Residue by residue: a minibinder against a bacterial phasin domain

The target is a phasin domain-containing protein from bacteria, and the sequence used here may be only one domain of it: MNQKQTQAKQTKEKKMDQKQMMKQMLEMNKMACDNAFQSIVTIQEQTQAMTNKFIEQASWLPAEAKKAIDEWLASYKKGREDFKKLVDTAYANMLKSF

The binder is a 94-residue minibinder, which began as: SSELVAELFRYAFEAGASILSALALYVAIRADTPEKLDHARQGRRIANRYYADARAFSPSPEQRRRVDRRRERFERRFRRLLRRAERRVRRRSS

Co-folded model of the target and the binder:
């Protein structure tokens, strides 16, 4: 092999290694993000449980207040789910380039 | 990225702090017995734990300052309401 072919081959192999490393980093990043979203689901479920327990201890709370709190919790859950869809789409788009 | 993960945790704890602090303030407004006062103080402690966690997951100084300002605003409101509630409880017990 001449020096031009050896240099081109080494450059191509280095570029391929960097691309594979970038893909693996992105995939690991997505897995970490998915794990974080599961933790967020757990935090939100714990928050709902604490809120419900707190409301139960305050039997004098009007029904309108309980309804407003329930609607707020549902809206929060919807916002979380919508944001996860956006993140999932963004990662899928980035992974298409590999 | 690690910054995106931290932002998501911060968001979750800050949202929880918002609802729990609102409940703590509401109970403090209405508290007129020692049991209701203790209930309000419990809400304060839970809300402050959520603010602390939100702060821990705030990697930028700007985000930390924002969380701190929200916690400080809650604490000022709660202390005012607690003082009023304590006076109400004393009046009922006399």
């Amino acid at each position: 092999m001449n020096q031009k072919q050896t240099q081109a081959k080494q450059t191509k192999e280095k570029k391929m290694d960097q691309k594979q490393m970038m893909k693996q980093m992105l995939e690991m990043n997505k897995m970490a993000c998915d794990n974080a979203f599961q933790s967020i689901v757990t935090i939100q479920e714990q928050t709902q449980a604490m809120t419900n327990k707190f409301i139960e201890q305050a039997s004098w709370l009007p029904a309108e207040a309980k309804k407003a709190i329930d609607e707020w919790l549902a809206s929060y859950k919807k916002g979380r789910e919508d944001f996860k869809k956006l993140v999932d789409t963004a990662y899928a788009n980035m992974l298409k380039s590999f | 990225s690690s910054e995106l993960v931290a932002e998501l945790f911060r968001y979750a704890f800050e949202a929880g702090a918002s609802i729990l602090s609102a409940l703590a303030l509401y109970v403090a407004i209405r508290a007129d017995t020692p049991e209701k006062l203790d209930h309000a103080r419990q809400g304060r402690r839970i809300a402050n734990r959520y603010y602390a966690d939100a702060r821990a997951f705030s990697p930028s100084p700007e985000q930390r300052r924002r969380v701190d300002r929200r916690r400080e605003r809650f604490e000022r409101r709660f202390r005012r309401l607690l003082r009023r509630a304590e006076r109400r409880v004393r009046r009922r017990s006399s």

Every structure and every verdict below was computed, and no experiment stands behind any of them.

The first candidate carried V5H/R30Q/Y50W, and its predicted binding was about the same as that of the template, which stayed in place. In the template, V5 near the start of the binder's helix 1 touched target A36, R30 near the end of that helix lay against target W60, and Y50 on helix 2 contacted target T47 and M50, with a hydrogen bond to T47. The model could not place this candidate reliably, so the fate of those contacts is unknown and the result stays unexplained.

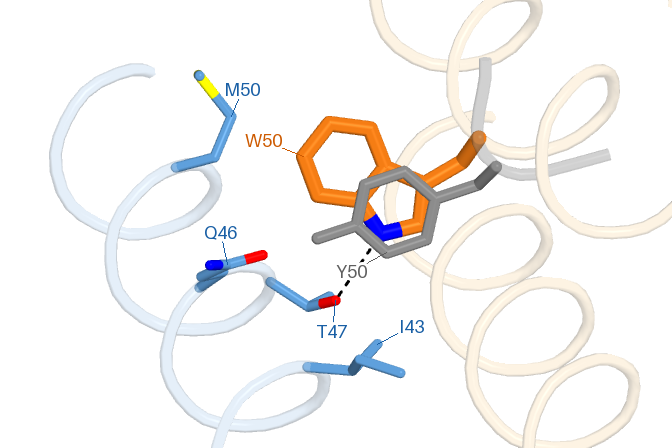
Y50W on the binder, with target residues I43, Q46, T47 and M50; the old side chain is gray, the new one orange and the target blue. Only one of the repeated predictions is pictured each time, with dashes for its possible hydrogen bonds; the text follows the consensus of the predictions, so the two can differ.

The next candidate combined V5A/A24L/R30Y and scored level with the template, which was kept. Binder A5 made only slight contact with target C33 and A36, and Y30 only slight contact with W60, where R30 had rested more firmly. L24, replacing an alanine with no steady contact, reached target F54. Elsewhere, binder F9 lost A36, Y11 lost Y76 and F13 lost I43, while I19, A22 and L23 each picked up a contact. The gains and losses may simply have offset each other.

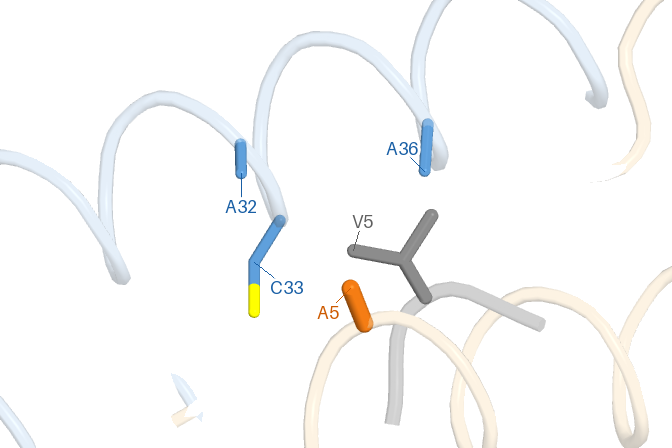
V5A on the binder, beside target residues A32, C33 and A36.

V5I/L8F/L23R came next, and this candidate was a poorer predicted binder, so the template stood. In the template, L8 touched target F37, I40 and F83, while L23, further along helix 1, sat among T51, F54 and I69. No reliable placement came out for the candidate. One likely contributor is R23, since a charged side chain suits a largely nonpolar surrounding badly, but the three changes were never separated.

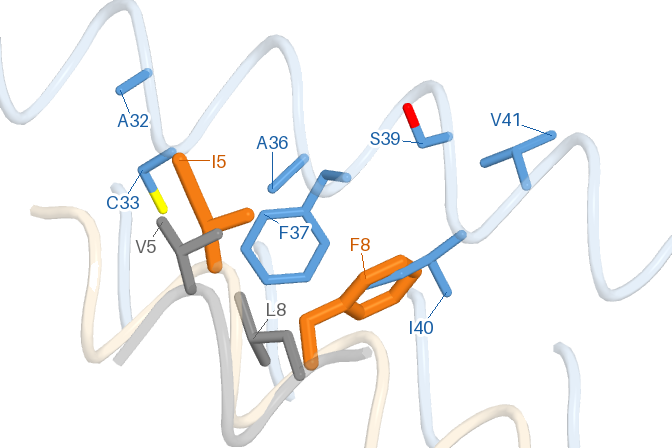
V5I and L8F, laid onto the earlier design's pose, with target residues A32, C33, A36, F37, S39, I40 and V41.

With L8I/F9A, predicted binding came out about the same, and the template did not change. Binder I8 kept I40, gave up F37 and F83, and met A36 instead. F9 had covered target A36, S39 and I40; the much smaller A9 made only slight contact with I43. Binder I19 also lost I69, and Y26 lost W60. That so much lost contact cost nothing overall suggests that F9's ring contributed little in this pose.

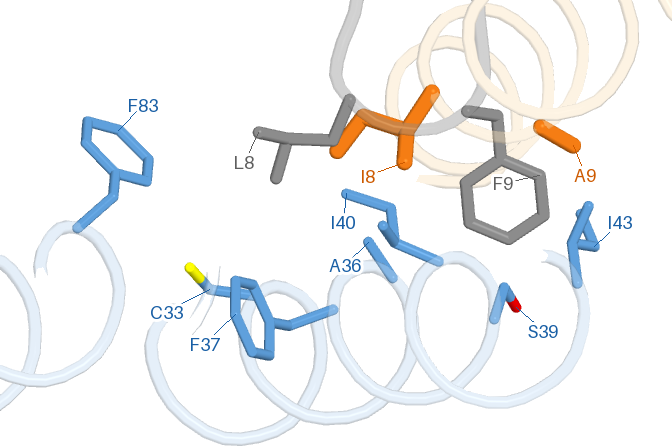
L8I and F9A, with target residues C33, A36, F37, S39, I40, I43 and F83.

F9N/F13M/L23F scored below the template, which was carried forward unchanged. All three positions lie on binder helix 1: F9 near target A36, S39 and I40, F13 against I43, and L23 against T51, F54 and I69. The model gave no trustworthy pose for the new side chains, so the contacts cannot say which change hurt.

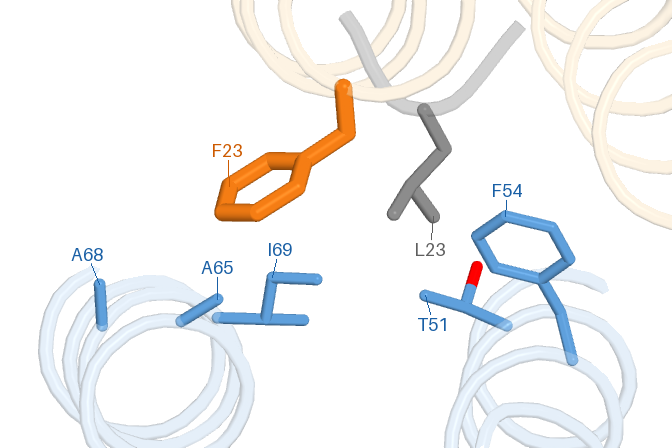
L23F on the binder, near target residues T51, F54, A65, A68 and I69.

L8I/Y26V gave a candidate whose modelled interface was neither better nor worse overall, and the template remained. Here binder I8 held all three of L8's contacts, F37, I40 and F83. Y26 had lain across target W60, L61 and P62, whereas V26 only grazed W60 and L61, as expected of a smaller side chain without a ring. Binder L4 and V5 gained contacts with C33, and V5 also with A32, which may have balanced the loss.

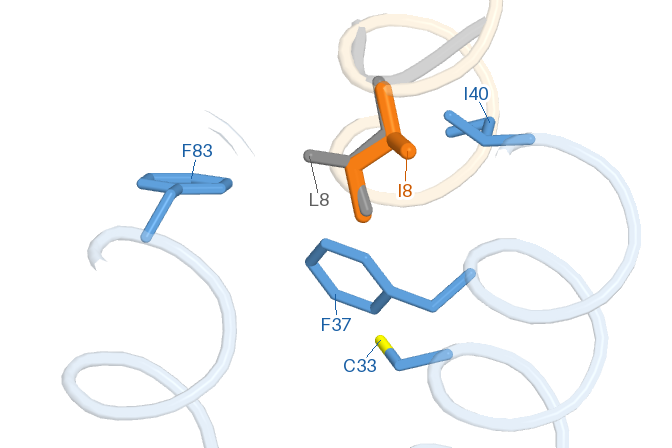
L8I on the binder, with target residues C33, F37, I40 and F83.

A15Q was tried alone, and it was a far better predicted binder, so it became the new template. A15, midway along binder helix 1, had touched target W72 and Y76. Q15 kept Y76, hydrogen-bonded to target Q44, and formed a further hydrogen bond from its own backbone to Y76. Nearby, binder F9 and A12 both reached I43, and S18 reached W72, while L8 lost F37 and F83. The likely reason is polarity: glutamine's amide can hydrogen-bond with another glutamine, which alanine's methyl group cannot do.

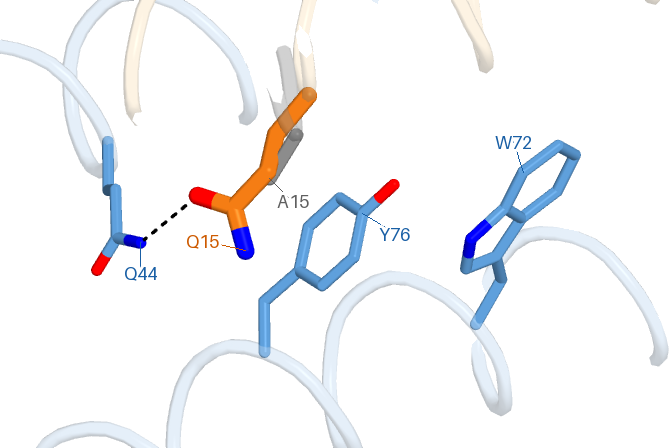
A15Q on the binder, with target residues Q44, W72 and Y76.

On this new template, A22I/Q42L was a poorer predicted binder and was not kept. A22 on helix 1 had touched target W72, but I22 made no steady contact, perhaps because the bulkier side chain did not fit there. On helix 2, Q42 had brushed target F54 and Q57, and L42 did the same. The visible loss is at position 22, though the pair was not tested apart.

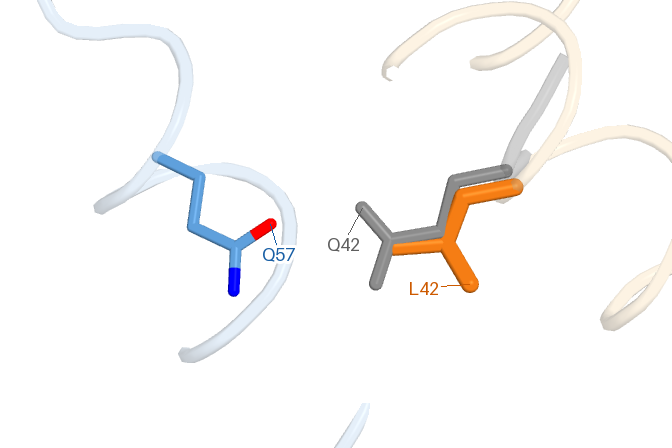
Q42L on the binder, beside target Q57.

F9I/F13V/Q15S brought a large drop in predicted binding, and the template held. Binder I9 touched only A36, where F9 had met S39, I40 and I43. V13 lost I43, and S15 kept Y76 but lost both hydrogen bonds. The whole pose shifted as well, with L8, A12 and S18 each losing a contact. All three new side chains are smaller than the old ones, which probably left this stretch of helix 1 with too little to hold it, although no single change can be blamed.

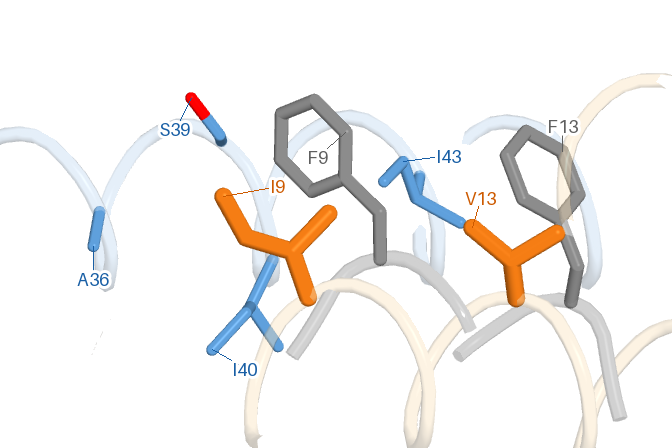
F9I and F13V on the binder, with target residues A36, S39, I40 and I43.

V5E/H39L scored above the template and replaced it. Binder E5 settled against target A36, which V5 had only grazed. On helix 2, H39 had touched F54, Q57 and A58 and hydrogen-bonded to the backbone of F54; L39 gave up that bond but kept all three contacts. Binder L20 also reached M50. A nonpolar leucine probably suits the surroundings of F54 and A58, but the gain belongs to the pair.

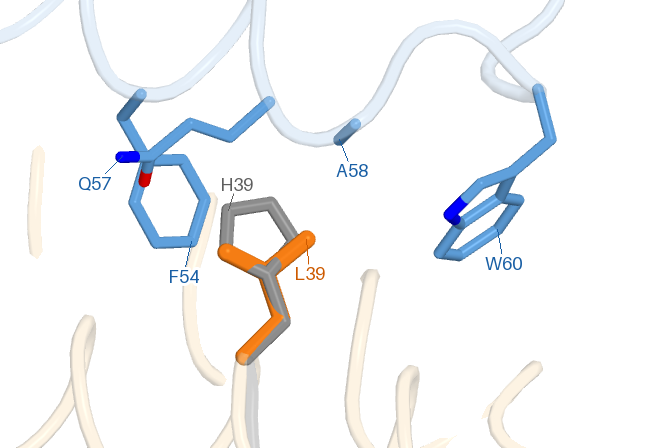
H39L on the binder, with target residues F54, Q57, A58 and W60.

F9L/I19L/L39S was expected to hurt binding badly, and the template was retained. Before the change, binder F9 touched S39 and I43, I19 lay among I69, W72, L73 and Y76, and L39 covered F54, Q57 and A58. The candidate had no dependable pose. Putting a small polar serine in place of L39 is a plausible part of the trouble, but the other two changes may share it.

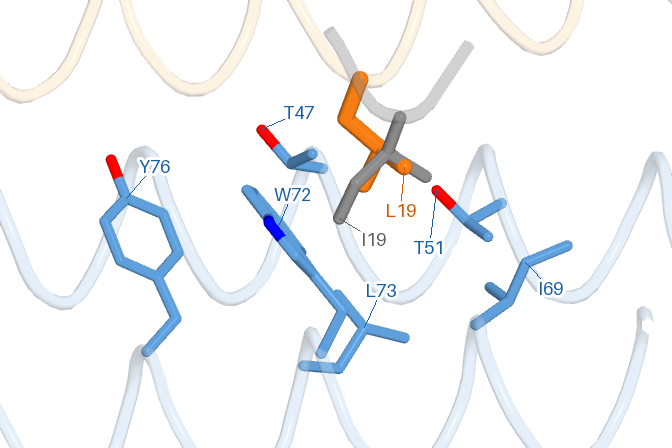
I19L on the binder, with target residues T47, T51, I69, W72, L73 and Y76.

L39V, tested by itself, weakened predicted binding, and L39 stayed in the template. V39 still met target F54 and Q57 but no longer A58, and binder L20 lost M50, while V27 gained L61. Valine is shorter than leucine, which probably explains the lost reach to A58.

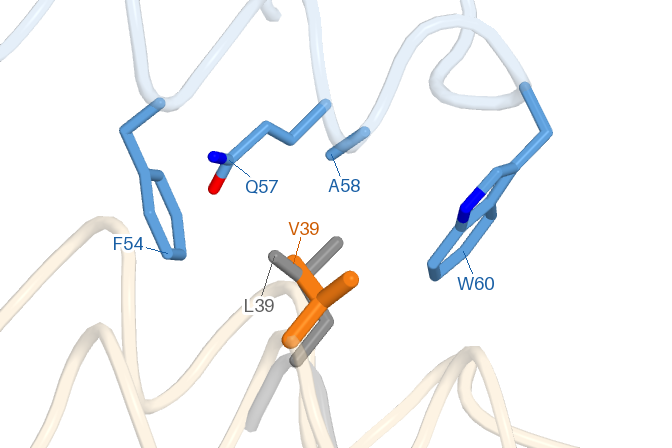
L39V on the binder, with target residues F54, Q57, A58 and W60.

With F13Y/L20F/Y50F the modelled interface improved, and this candidate became the template. Y13 kept F13's contact with target I43. F20 held M50 and added T51 and F54, as a larger aromatic side chain might. On helix 2, F50 lost Y50's hydrogen bond to T47 but touched both T47 and M50. Other contacts were lost, including the bond from Q15's backbone to Y76. The wider reach of F20 is the clearest gain, yet the three changes share the credit.

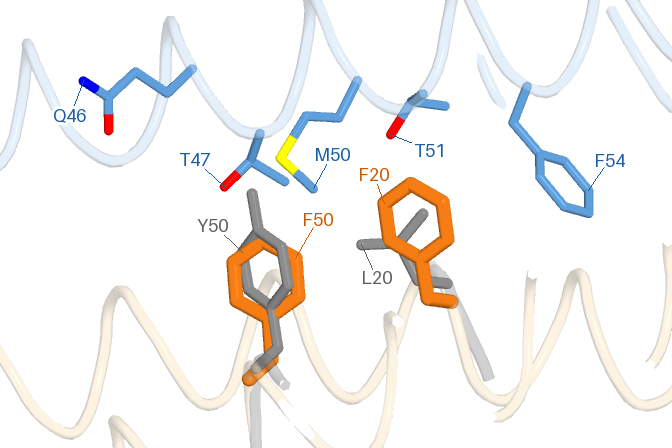
L20F and Y50F on the binder, with target residues Q46, T47, M50, T51 and F54.

Y13I/K36Y was a far poorer predicted binder, so the template stayed. Y13 had touched target I43, and K36, near the start of binder helix 2, had lain against W60. No reliable pose emerged, so nothing shows whether one change or both did the damage.

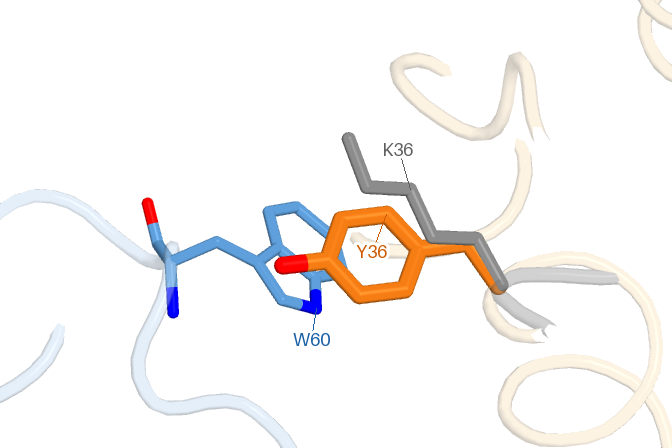
K36Y, laid onto the earlier design's pose, beside target W60.

F20I/P34E also scored far below the template and was dropped. Binder F20 had covered target M50, T51 and F54, while I20 made only light contact with M50 and T51 and missed F54. Position 34 had no steady contact before or after. Binder Q42 also lost a hydrogen bond to Q57, and L23 gained T51. Loss of the aromatic ring at 20 is the likelier cause, although an indirect effect of P34E cannot be excluded.

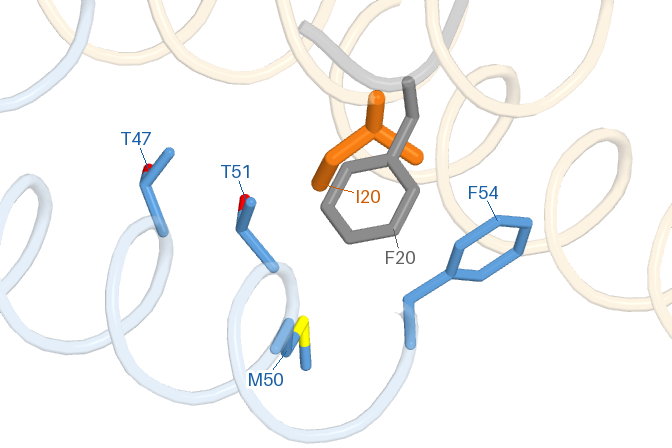
F20I on the binder, with target residues T47, M50, T51 and F54.

L8A/F9K was predicted to bind more strongly than the template and took its place. Binder A8 kept I40 and added A36. K9 kept S39 and I43 but gave up I40. Around them, L4 gained C33 and A36, and E5 exchanged its contact with A36 for a hydrogen bond to S39. The smaller side chain at 8 may have made room for L4, but the two changes were not tried separately.

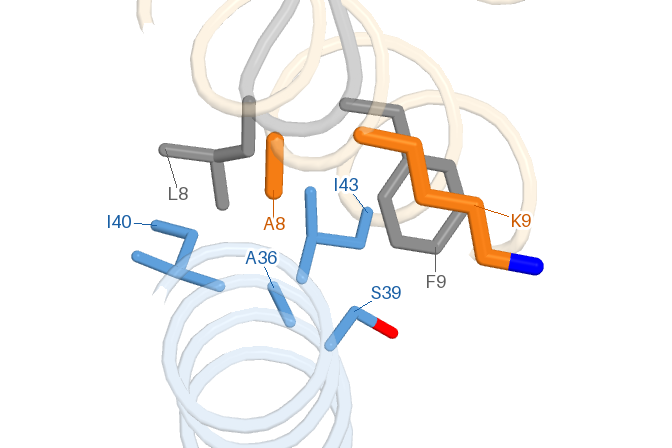
L8A and F9K on the binder, with target residues A36, S39, I40 and I43.

E5Y/I19Y/L23I was a poorer predicted binder, and the template was kept. Y5 touched A36 but lost E5's hydrogen bond to S39. Y19 kept W72 and L73, lost Y76, added T47, T51 and I69, and hydrogen-bonded to T51 and to the backbone of I69. I23 held the same two contacts, F54 and I69, as L23. With so much gained on paper, the contacts do not really explain the decline.

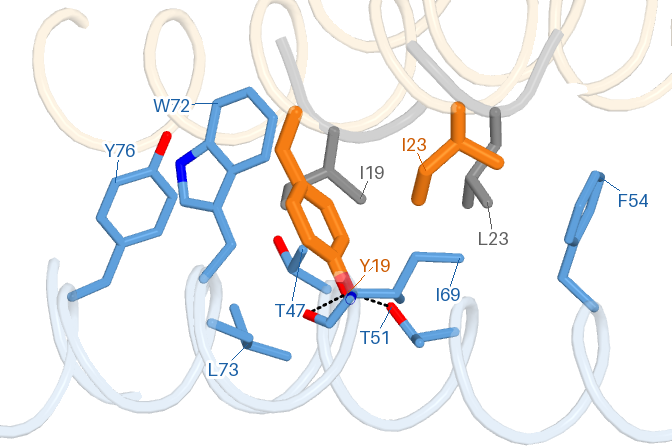
I19Y and L23I on the binder, with target residues T47, T51, F54, I69, W72, L73 and Y76.

The best design overall is therefore the one that gained L8A/F9K, and it is a far better predicted binder than the starting sequence: SSELEAEAKRYAYEQGASIFSALALYVAIRADTPEKLDLARQGRRIANRFYADARAFSPSPEQRRRVDRRRERFERRFRRLLRRAERRVRRRSS

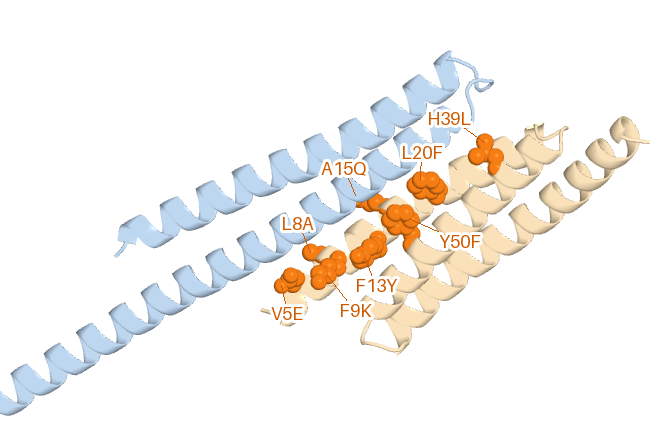
The whole final complex, with the target pale blue, the binder pale orange and the side chains that differ from the start shown as orange spheres.

What the predictions favor is a binder whose helix 1 runs along the target's helices, with helix 2 adding support. The clearest lesson is at position 15, where glutamine, tested alone, gave a large gain: it pairs with target Q44 and still touches Y76. Position 39 favors leucine against F54, Q57 and A58. Valine was poorer there on its own, and serine came with a steep drop in a mixed candidate.

At position 20 a phenylalanine reaching M50, T51 and F54 looks valuable, since isoleucine did badly beside a change that touched nothing. An aromatic residue at 13, near I43, is also favored, because methionine, valine and isoleucine all appeared in losing candidates, though never alone. Leucine at 23, by F54 and I69, and isoleucine at 19, by W72, L73 and Y76, are best left as they are, with the same caution. Small A22 beside W72 and K36 beside W60 also seem worth keeping.

The end of helix 1 near target A36 and S39 is more forgiving. Alanine at 8, lysine at 9 and glutamate at 5 all arrived in winning pairs, so their separate worth is unproven. The main things to avoid are trimming side chains that fill the nonpolar stretch from M50 to A58, and assuming that more contacts must mean stronger predicted binding.